Client: How can a binder grip a loop-rich surface crowded with carboxylates, which are costly to strip of water? That is the problem at this site on a bacterial nuclease.

The target: MPSTTVLPAEQLYRELYRLADGVLYPSETDAPVDVLLWEVSERGALTIDALVDAFGISHQQAISEVPPEDYFEGVTETYDWQNEEERAMAERFRRMKELFFANVANPKHYWVGERNVHVFLWGRTSDGNYVILKTGIVET

The starting design, an 81-residue minibinder: DIEELEREEEFIKEKVEYLLELKEWLEEFYRENKDNFDTEEELEKVIMKLRYVQKRYIKNKRKLRALEYIIKKAKEAEENQ

Co-folded model of the target and the binder:
């Protein structure tokens, strides 16, 4: 029987946190993926401005909205030429993608900055809170 | 200027296509030679090149997606004028 049950924020957070531990998001300088829980009762509604404030990022930085699916572009596939560590990382990204999108509504994906980019992917969980995947890319 | 953005989009699309074709060629070369010890040194160079090409592909796909969004928003703004 296919499951239609979605995880509330705390459970989704814990599962994604486990998958993301030790994962590196590729760019010119690879970065970890941080998994964050945003509880509306404690922090109010989630917006990109609220995240920029929370992370002490300058509001003068360019903000770009990007399709949510593109967060995982190029990182979920396995190839014969990869070593074991590379294939395992791609599998963890695949699992994260499936788990995230199965359990959130109205996902949003933002880039903040131009060369050193703060990357946020978030979605609203069934209990009205949010889970956020934060990473960084360096692209020149 | 939407026309300039669309020209940049086409340039990036062509680079993405080139990188994908190069990656596919390198992958075929890898499969044909991975078990031939006479090319072991060249095989390692091919693997290193594949890693490089994959990172370049990801970089350019990211640029393309951002540019596609910018163009979409610019066209929507013109339609509302």
């Amino acid at each position: 029987m296919p499951s239609t049950t979605v995880l509330p924020a705390e459970q989704l957070y814990r599962e994604l946190y486990r998958l993301a531990d030790g994962v590196l998001y590729p760019s010119e300088t690879d970065a970890p993926v941080d998994v964050l829980l945003w509880e509306v009762s404690e922090r109010g509604a989630l917006t990109i401005d609220a995240l920029v404030d929370a992370f002490g990022i300058s509001h003068q930085q360019a903000i770009s909205e990007v399709p949510p699916e593109d967060y995982f572009e190029g990182v979920t596939e396995t190839y014969d030429w990869q070593n074991e560590e590379e294939r395992a990382m791609a599998e963890r990204f695949r699992r994260m993608k499936e788990l995230f999108f199965a359990n959130v509504a109205n996902p949003k994906h933002y880039w903040v900055g131009e060369r050193n980019v703060h990357v946020f992917l978030w979605g609203r969980t069934s209990d009205g809170n949010y889970v956020i995947l934060k990473t960084g890319i360096v692209e020149t | 200027d939407i026309e300039e953005l669309e020209r940049e989009e086409e340039f990036i699309k062509e680079k993405v296509e080139y990188l994908l074709e190069l990656k596919e060629w390198l992958e075929e070369f890898y499969r044909e030679n991975k078990d031939n010890f006479d090319t072991e040194e060249e095989l390692e160079k091919v693997i290193m090149k594949l890693r490089y090409v994959q990172k370049r592909y990801i970089k350019n796909k990211r640029k393309l997606r951002a540019l596609e969004y910018i163009i979409k928003k610019a066209k929507e703004a013109e339609e509302n004028q």

Consultant: It offers the site side chains from two helices. All structures and binding outcomes here are computer predictions, not measurements.

Client: Binder Arg65 forms a salt bridge with target Asp70. Does histidine in place of Arg65 make the design stickier?

Consultant: No, it is predicted to be about equally sticky, so the starting design remains the working design. Histidine hydrogen-bonds to target Asp70 and touches Glu73, which may compensate for the bridge.

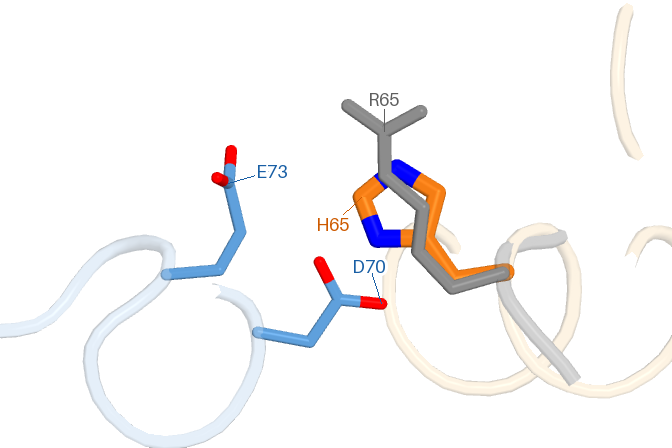
Histidine in place of binder Arg65 near target Asp70 and Glu73, with old side chains gray, new ones orange and target residues blue. The close-ups each come from a single predicted structure, whose polar contacts are dashed; the text goes by what most predictions agree on, which may be fewer bonds.

Client: Binder Tyr30 lies against target Asp80 and Trp81, hydrogen-bonding to the Asp80 backbone. True or false: histidine in place of Tyr30 weakens binding.

Consultant: True, predicted binding falls sharply, and no reliable pose emerges. A smaller, more polar ring probably covers target Trp81 poorly.

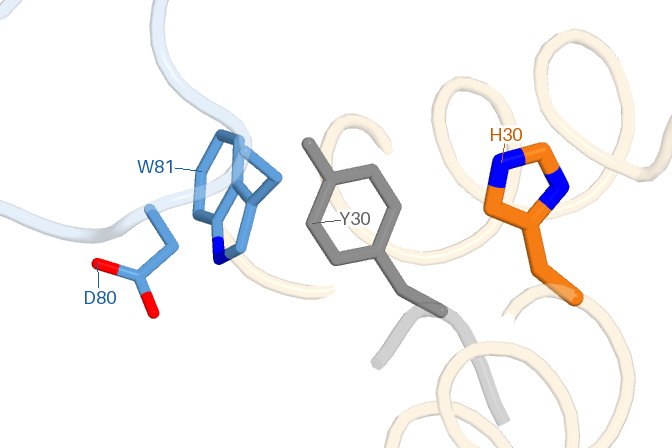
Histidine in place of Tyr30, overlaid on the earlier pose, near target Asp80 and Trp81.

Client: What would you anticipate from tryptophan in place of Tyr30, with alanine in place of Leu50, which also touches target Trp81?

Consultant: A predicted improvement, and this becomes the working design. Both still touch target Trp81, and tryptophan keeps the backbone hydrogen bond. A larger ring and a smaller partner may fit well together, though neither is tested alone.

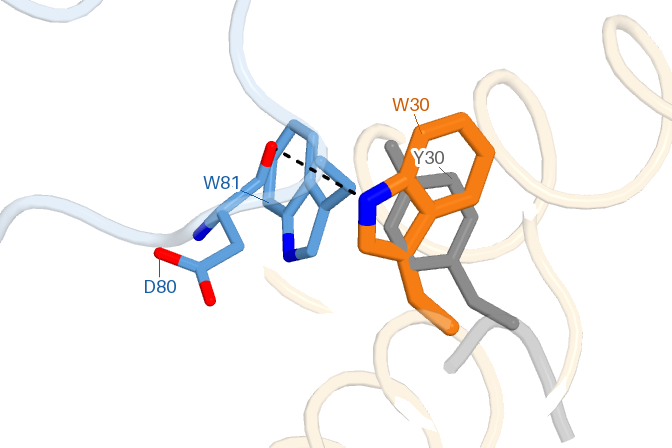
Tryptophan in place of Tyr30, near target Asp80 and Trp81.

Client: Binder Tyr69 rests on target Ser64 and Glu65. Is valine in place of Tyr69 stickier?

Consultant: Yes, stickier in the model, and it carries forward. Valine only grazes that strand, while binder Lys73 gains a hydrogen bond to the target's Ile63 backbone. Losing bulk may let the helix settle.

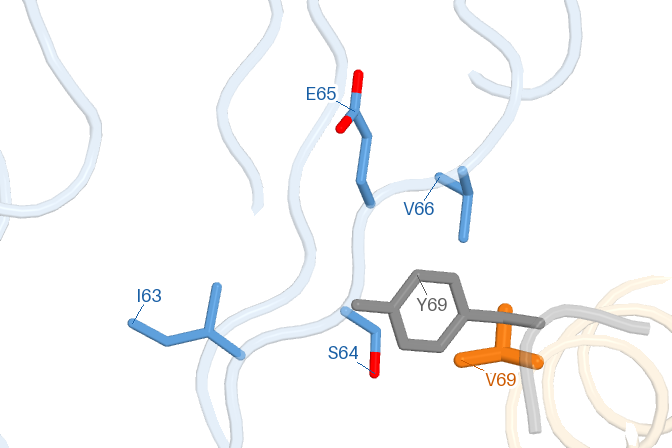
Valine in place of Tyr69, near target Ile63, Ser64, Glu65 and Val66.

Client: Next come arginine in place of Gln54, which bonds to the target's Gly74 backbone, and glutamate in place of both Lys61, against target Glu73, and Arg65. True or false: binding suffers.

Consultant: True, the predicted loss is large, with no dependable pose. The glutamates probably repel target Asp70 and Glu73, though the arginine could contribute.

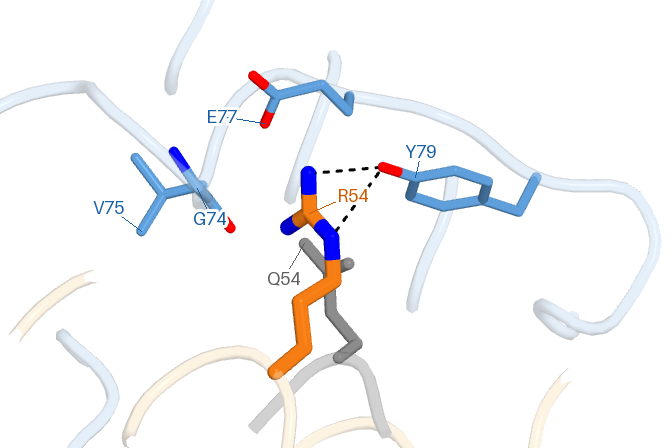
Arginine in place of Gln54, near target Gly74, Val75, Glu77 and Tyr79.

Client: What about methionine in place of Ile47, arginine in place of Lys55 and valine in place of Arg62? On the target, Ile47 grazes Trp81, and Lys55 bonds to Asp30 and the Ser27 backbone. Arg62 pairs with Glu139, bonds to the Pro26 backbone and lies across Trp111 and Ile137.

Consultant: A steep predicted decline, without a credible pose. I suspect valine, which lacks arginine's reach and charge, but three mutations share the blame.

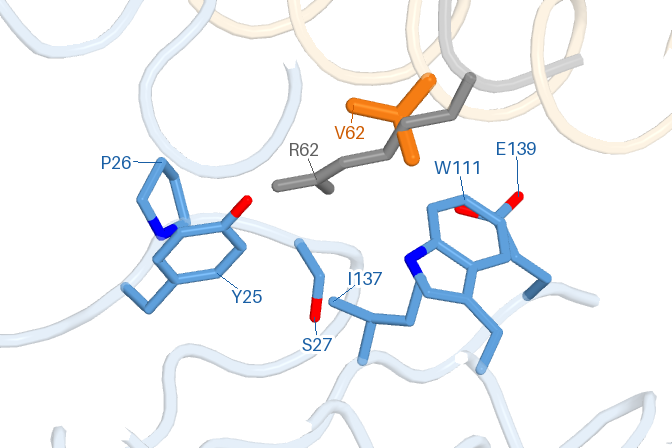
Valine in place of Arg62, near target Pro26, Trp111, Ile137 and Glu139.

Client: Is the binder stickier with tyrosine in place of Trp30, aspartate in place of Lys55, and leucine in place of Ile58, which sits on target Gly74?

Consultant: No, far less sticky by prediction. Tyrosine and leucine keep their packing partners, but tyrosine lacks the backbone bond and aspartate finds no stable contact. Reversing the charge near target Asp30 is the likeliest cause.

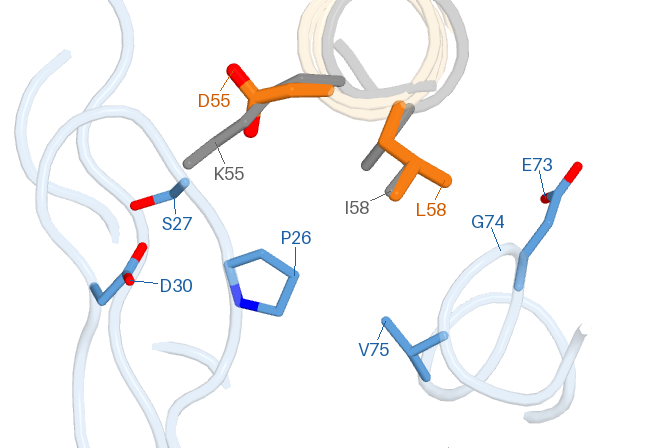
Leucine in place of Ile58 and aspartate in place of Lys55, near target Ser27, Asp30 and Gly74.

Client: Binder Arg51 touches target Trp81 and pairs with Glu86. True or false: glutamine in place of Arg51, with histidine in place of Arg62, binds less well.

Consultant: True, much less well in the model, which cannot place it confidently. Removing two salt bridges at once may explain that.

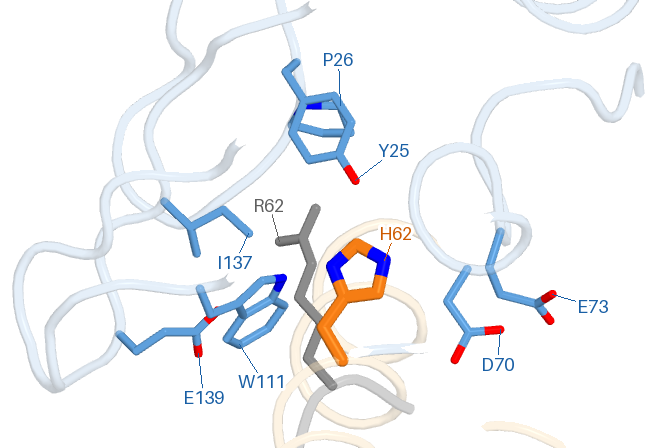
Histidine in place of Arg62, near target Pro26, Trp111, Ile137 and Glu139.

Client: Binder Glu27 touches target Tyr79 and Asp80, and binder Arg31 pairs with that aspartate. What do you expect from arginine in place of Glu27, glutamine in place of Arg31 and asparagine in place of Arg62?

Consultant: A large predicted decline, with no trustworthy pose. Losing binder Arg62 is again a suspect, since asparagine is short and neutral.

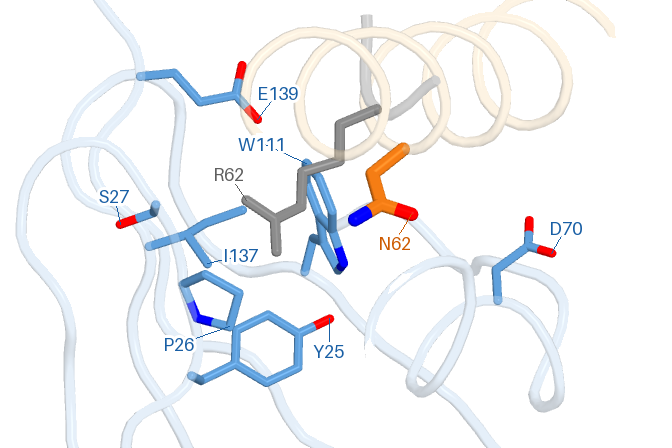
Asparagine in place of Arg62, near target Pro26, Trp111, Ile137 and Glu139.

Client: Does proline in place of Ile58, over target Gly74, add stickiness?

Consultant: No, predicted binding is far weaker. Proline touches target Glu73 and Gly74, but the pose shifts and binder Lys23 and Glu27 lose contacts with target Tyr79. Proline probably distorts the second helix.

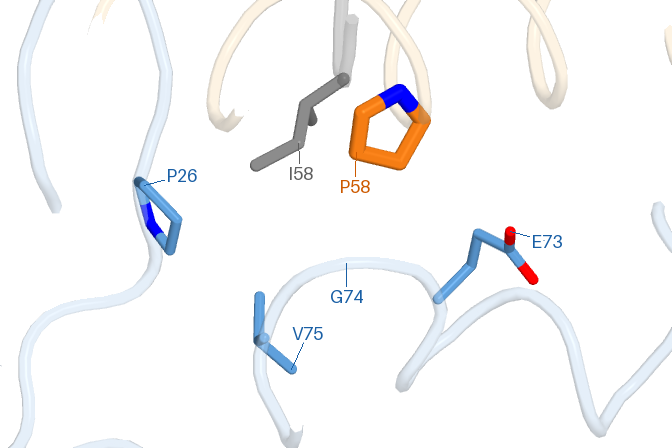
Proline in place of Ile58, near target Pro26, Glu73, Gly74 and Val75.

Client: True or false: isoleucine in place of Arg31, the partner of target Asp80, and leucine in place of Ala50, beside target Trp81, weaken binding.

Consultant: False, it is predicted to bind about as well, so the working design stands. Isoleucine makes no lasting contact, suggesting that bridge is dispensable. Leucine touches target Trp81, and binder Glu27 swings from target Asp80 to hydrogen-bond with Trp81.

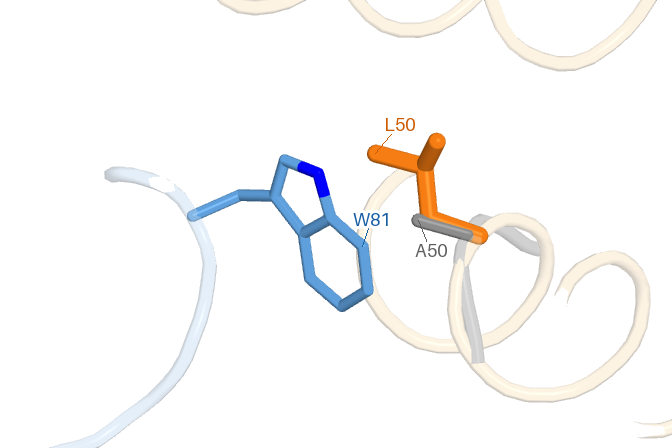
Leucine in place of Ala50, near target Trp81.

Client: Suppose we revisit three salt-bridging residues, with histidine in place of Arg31, isoleucine in place of Arg62 and lysine in place of Arg65. What follows?

Consultant: A severe predicted decline, and the pose is uncertain. Positions 31 and 65 have tolerated other changes, so suspicion falls on position 62, where nonpolar bulk cannot supply arginine's polar bonds.

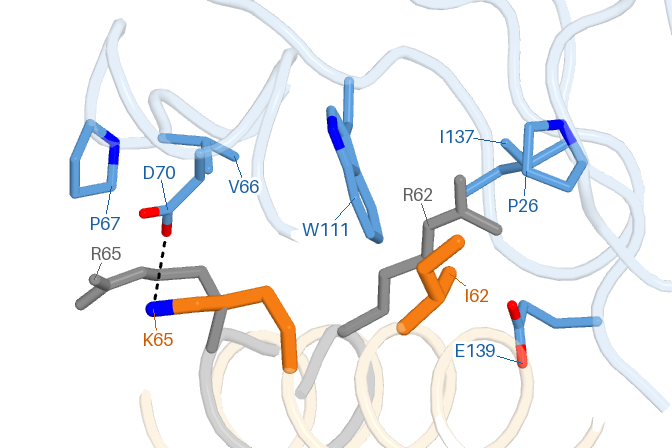
Isoleucine in place of Arg62 and lysine in place of Arg65, near target Asp70, Trp111, Ile137 and Glu139.

Client: Is it stickier with threonine in place of Glu27, and histidine in place of both Gln54 and Tyr57? They hydrogen-bond to target Asp80, Gly74 and Glu73, respectively.

Consultant: No, about equally sticky in the model, and it isn't adopted. Thr27 bonds to target Trp81, His54 keeps the Gly74 bond, and His57 loses steady contact. Binder Lys61 now pairs with target Glu73, so gains and losses may cancel.

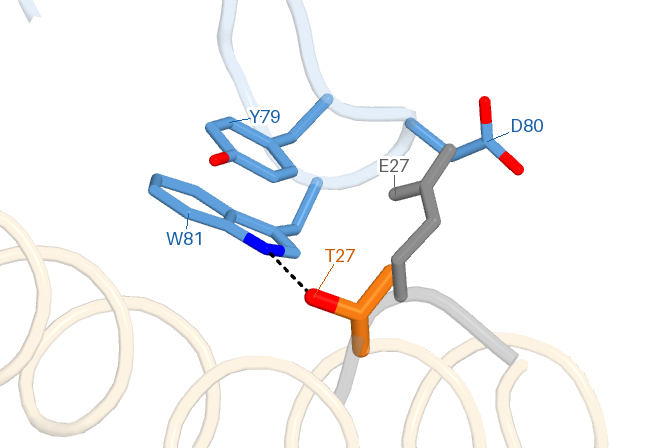
Threonine in place of Glu27, near target Tyr79, Asp80 and Trp81.

Client: True or false: glutamate in place of both Lys61, against target Glu73, and Val69, grazing target Glu65, lowers affinity.

Consultant: True, predicted affinity plunges, and no convincing pose remains. Both mutations put acid beside acid, so repulsion is likely.

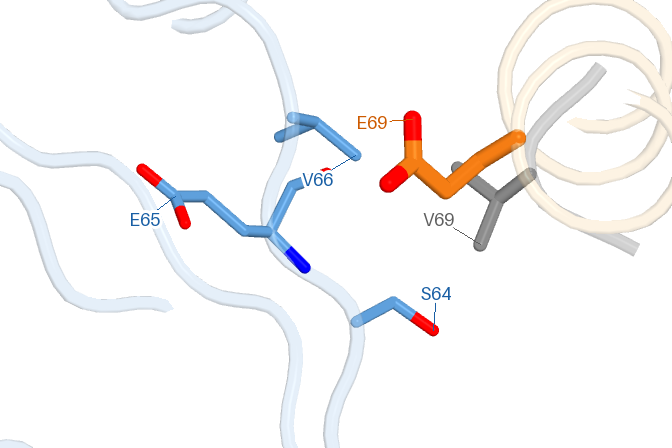
Glutamate in place of Val69, overlaid on the earlier pose, near target Ser64, Glu65 and Val66.

Client: What would you anticipate from leucine in place of Ala50, by target Trp81, with isoleucine in place of Lys61, by target Glu73?

Consultant: A predicted decline. Both keep their partners, so the contacts explain little. Leucine appeared earlier without net harm, so isoleucine, whose branching suits helices less well, may be responsible.

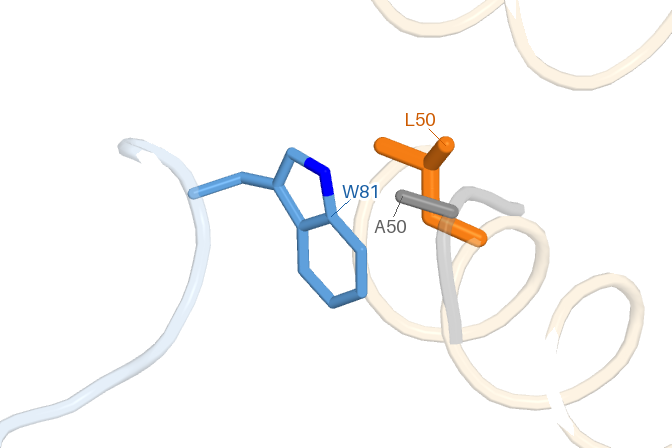
Leucine in place of Ala50, beside target Trp81.

Client: Binder Lys59 bonds to target Glu28 and the Thr140 backbone, while binder Arg65 now touches target Val66, Pro67 and Trp111 besides Asp70. Are glutamate in place of Lys59 and methionine in place of Arg65 stickier?

Consultant: No, the variant is modelled as much less sticky. Methionine still touches target Asp70 and Trp111, but glutamate holds nothing steadily, and binder Arg62 loses its bridge to target Glu139. Charge reversal is probably the larger problem.

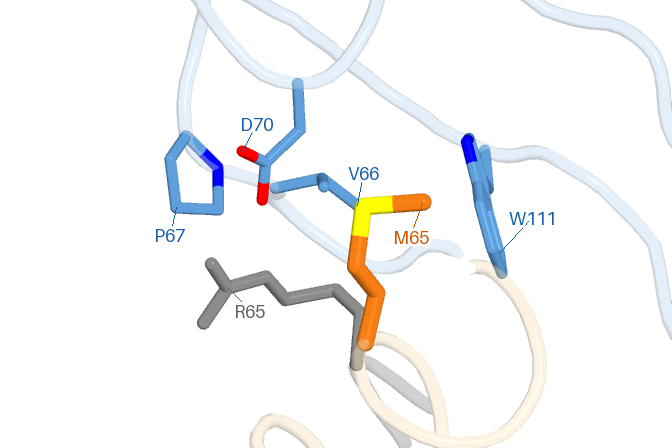
Methionine in place of Arg65, near target Val66, Pro67, Asp70 and Trp111.

Client: True or false: glutamine in place of Arg31 and histidine in place of Arg51, the partners of target Asp80 and Glu86, reduce binding.

Consultant: True, it is expected to bind less well. Both salt bridges become hydrogen bonds. Since position 31 has tolerated losing its charge, position 51 probably matters more.

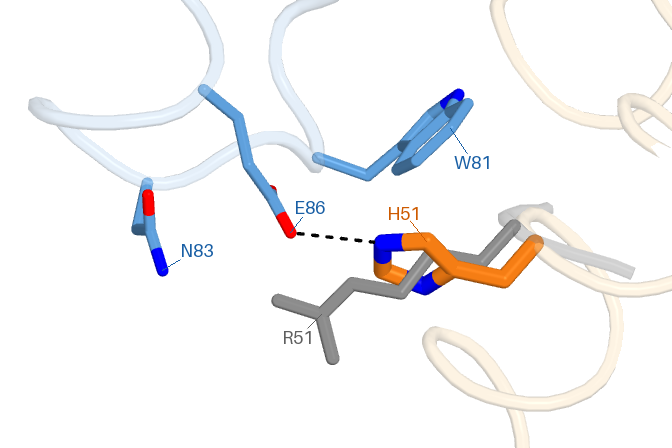
Histidine in place of Arg51, near target Trp81, Asn83 and Glu86.

Client: What do you expect from valine in place of Ile47 and leucine in place of both Ile58 and Lys61, which meet target Trp81, Gly74 and Glu73, respectively?

Consultant: A predicted improvement, making this the working design. Val47 packs against target Trp81, Leu58 reaches Pro26 as well as Gly74, and Leu61 rests on Glu73. Closer packing and leucine's preference for helices may help, though the credit cannot be divided.

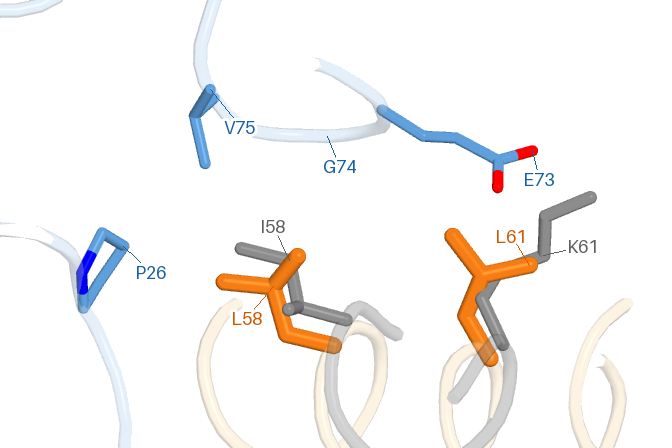
Leucine in place of Ile58 and Lys61, near target Pro26, Glu73, Gly74 and Val75.

Client: Which design is best overall?

Consultant: That last one, with a confidently modelled interface and far better predicted binding than the start. It carries Trp30, Val47, Ala50, Leu58, Leu61 and Val69.

Its sequence: DIEELEREEEFIKEKVEYLLELKEWLEEFWRENKDNFDTEEELEKVVMKARYVQKRYLKNLRKLRALEVIIKKAKEAEENQ

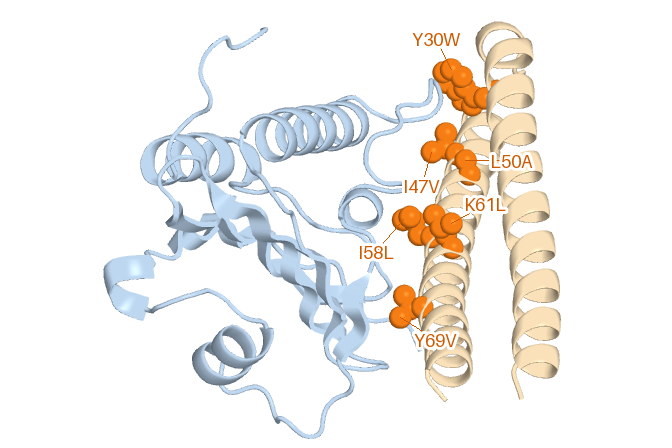
The final complex, with the target pale blue, the binder pale orange and side chains that differ from the start as orange spheres.

Client: So what does this target want?

Consultant: The predictions favor a large aromatic at binder position 30 against target Trp81, with valine and alanine nearby at 47 and 50. They favor leucines at 58 and 61 over the target's Glu73 and Gly74, and valine over tyrosine at 69. Several of those preferences come from combined mutations.

They also favor keeping binder Arg51, Lys55 and Lys59 opposite target Glu86, Asp30 and Glu28. Binder Arg62, across target Trp111 and Ile137, looks especially important: every variant replacing it loses a reliable pose, although it never changes alone. Binder positions 27, 31 and 65 appear more forgiving. Avoid histidine at 30, proline within the second helix, and new acidic side chains facing the target's carboxylates.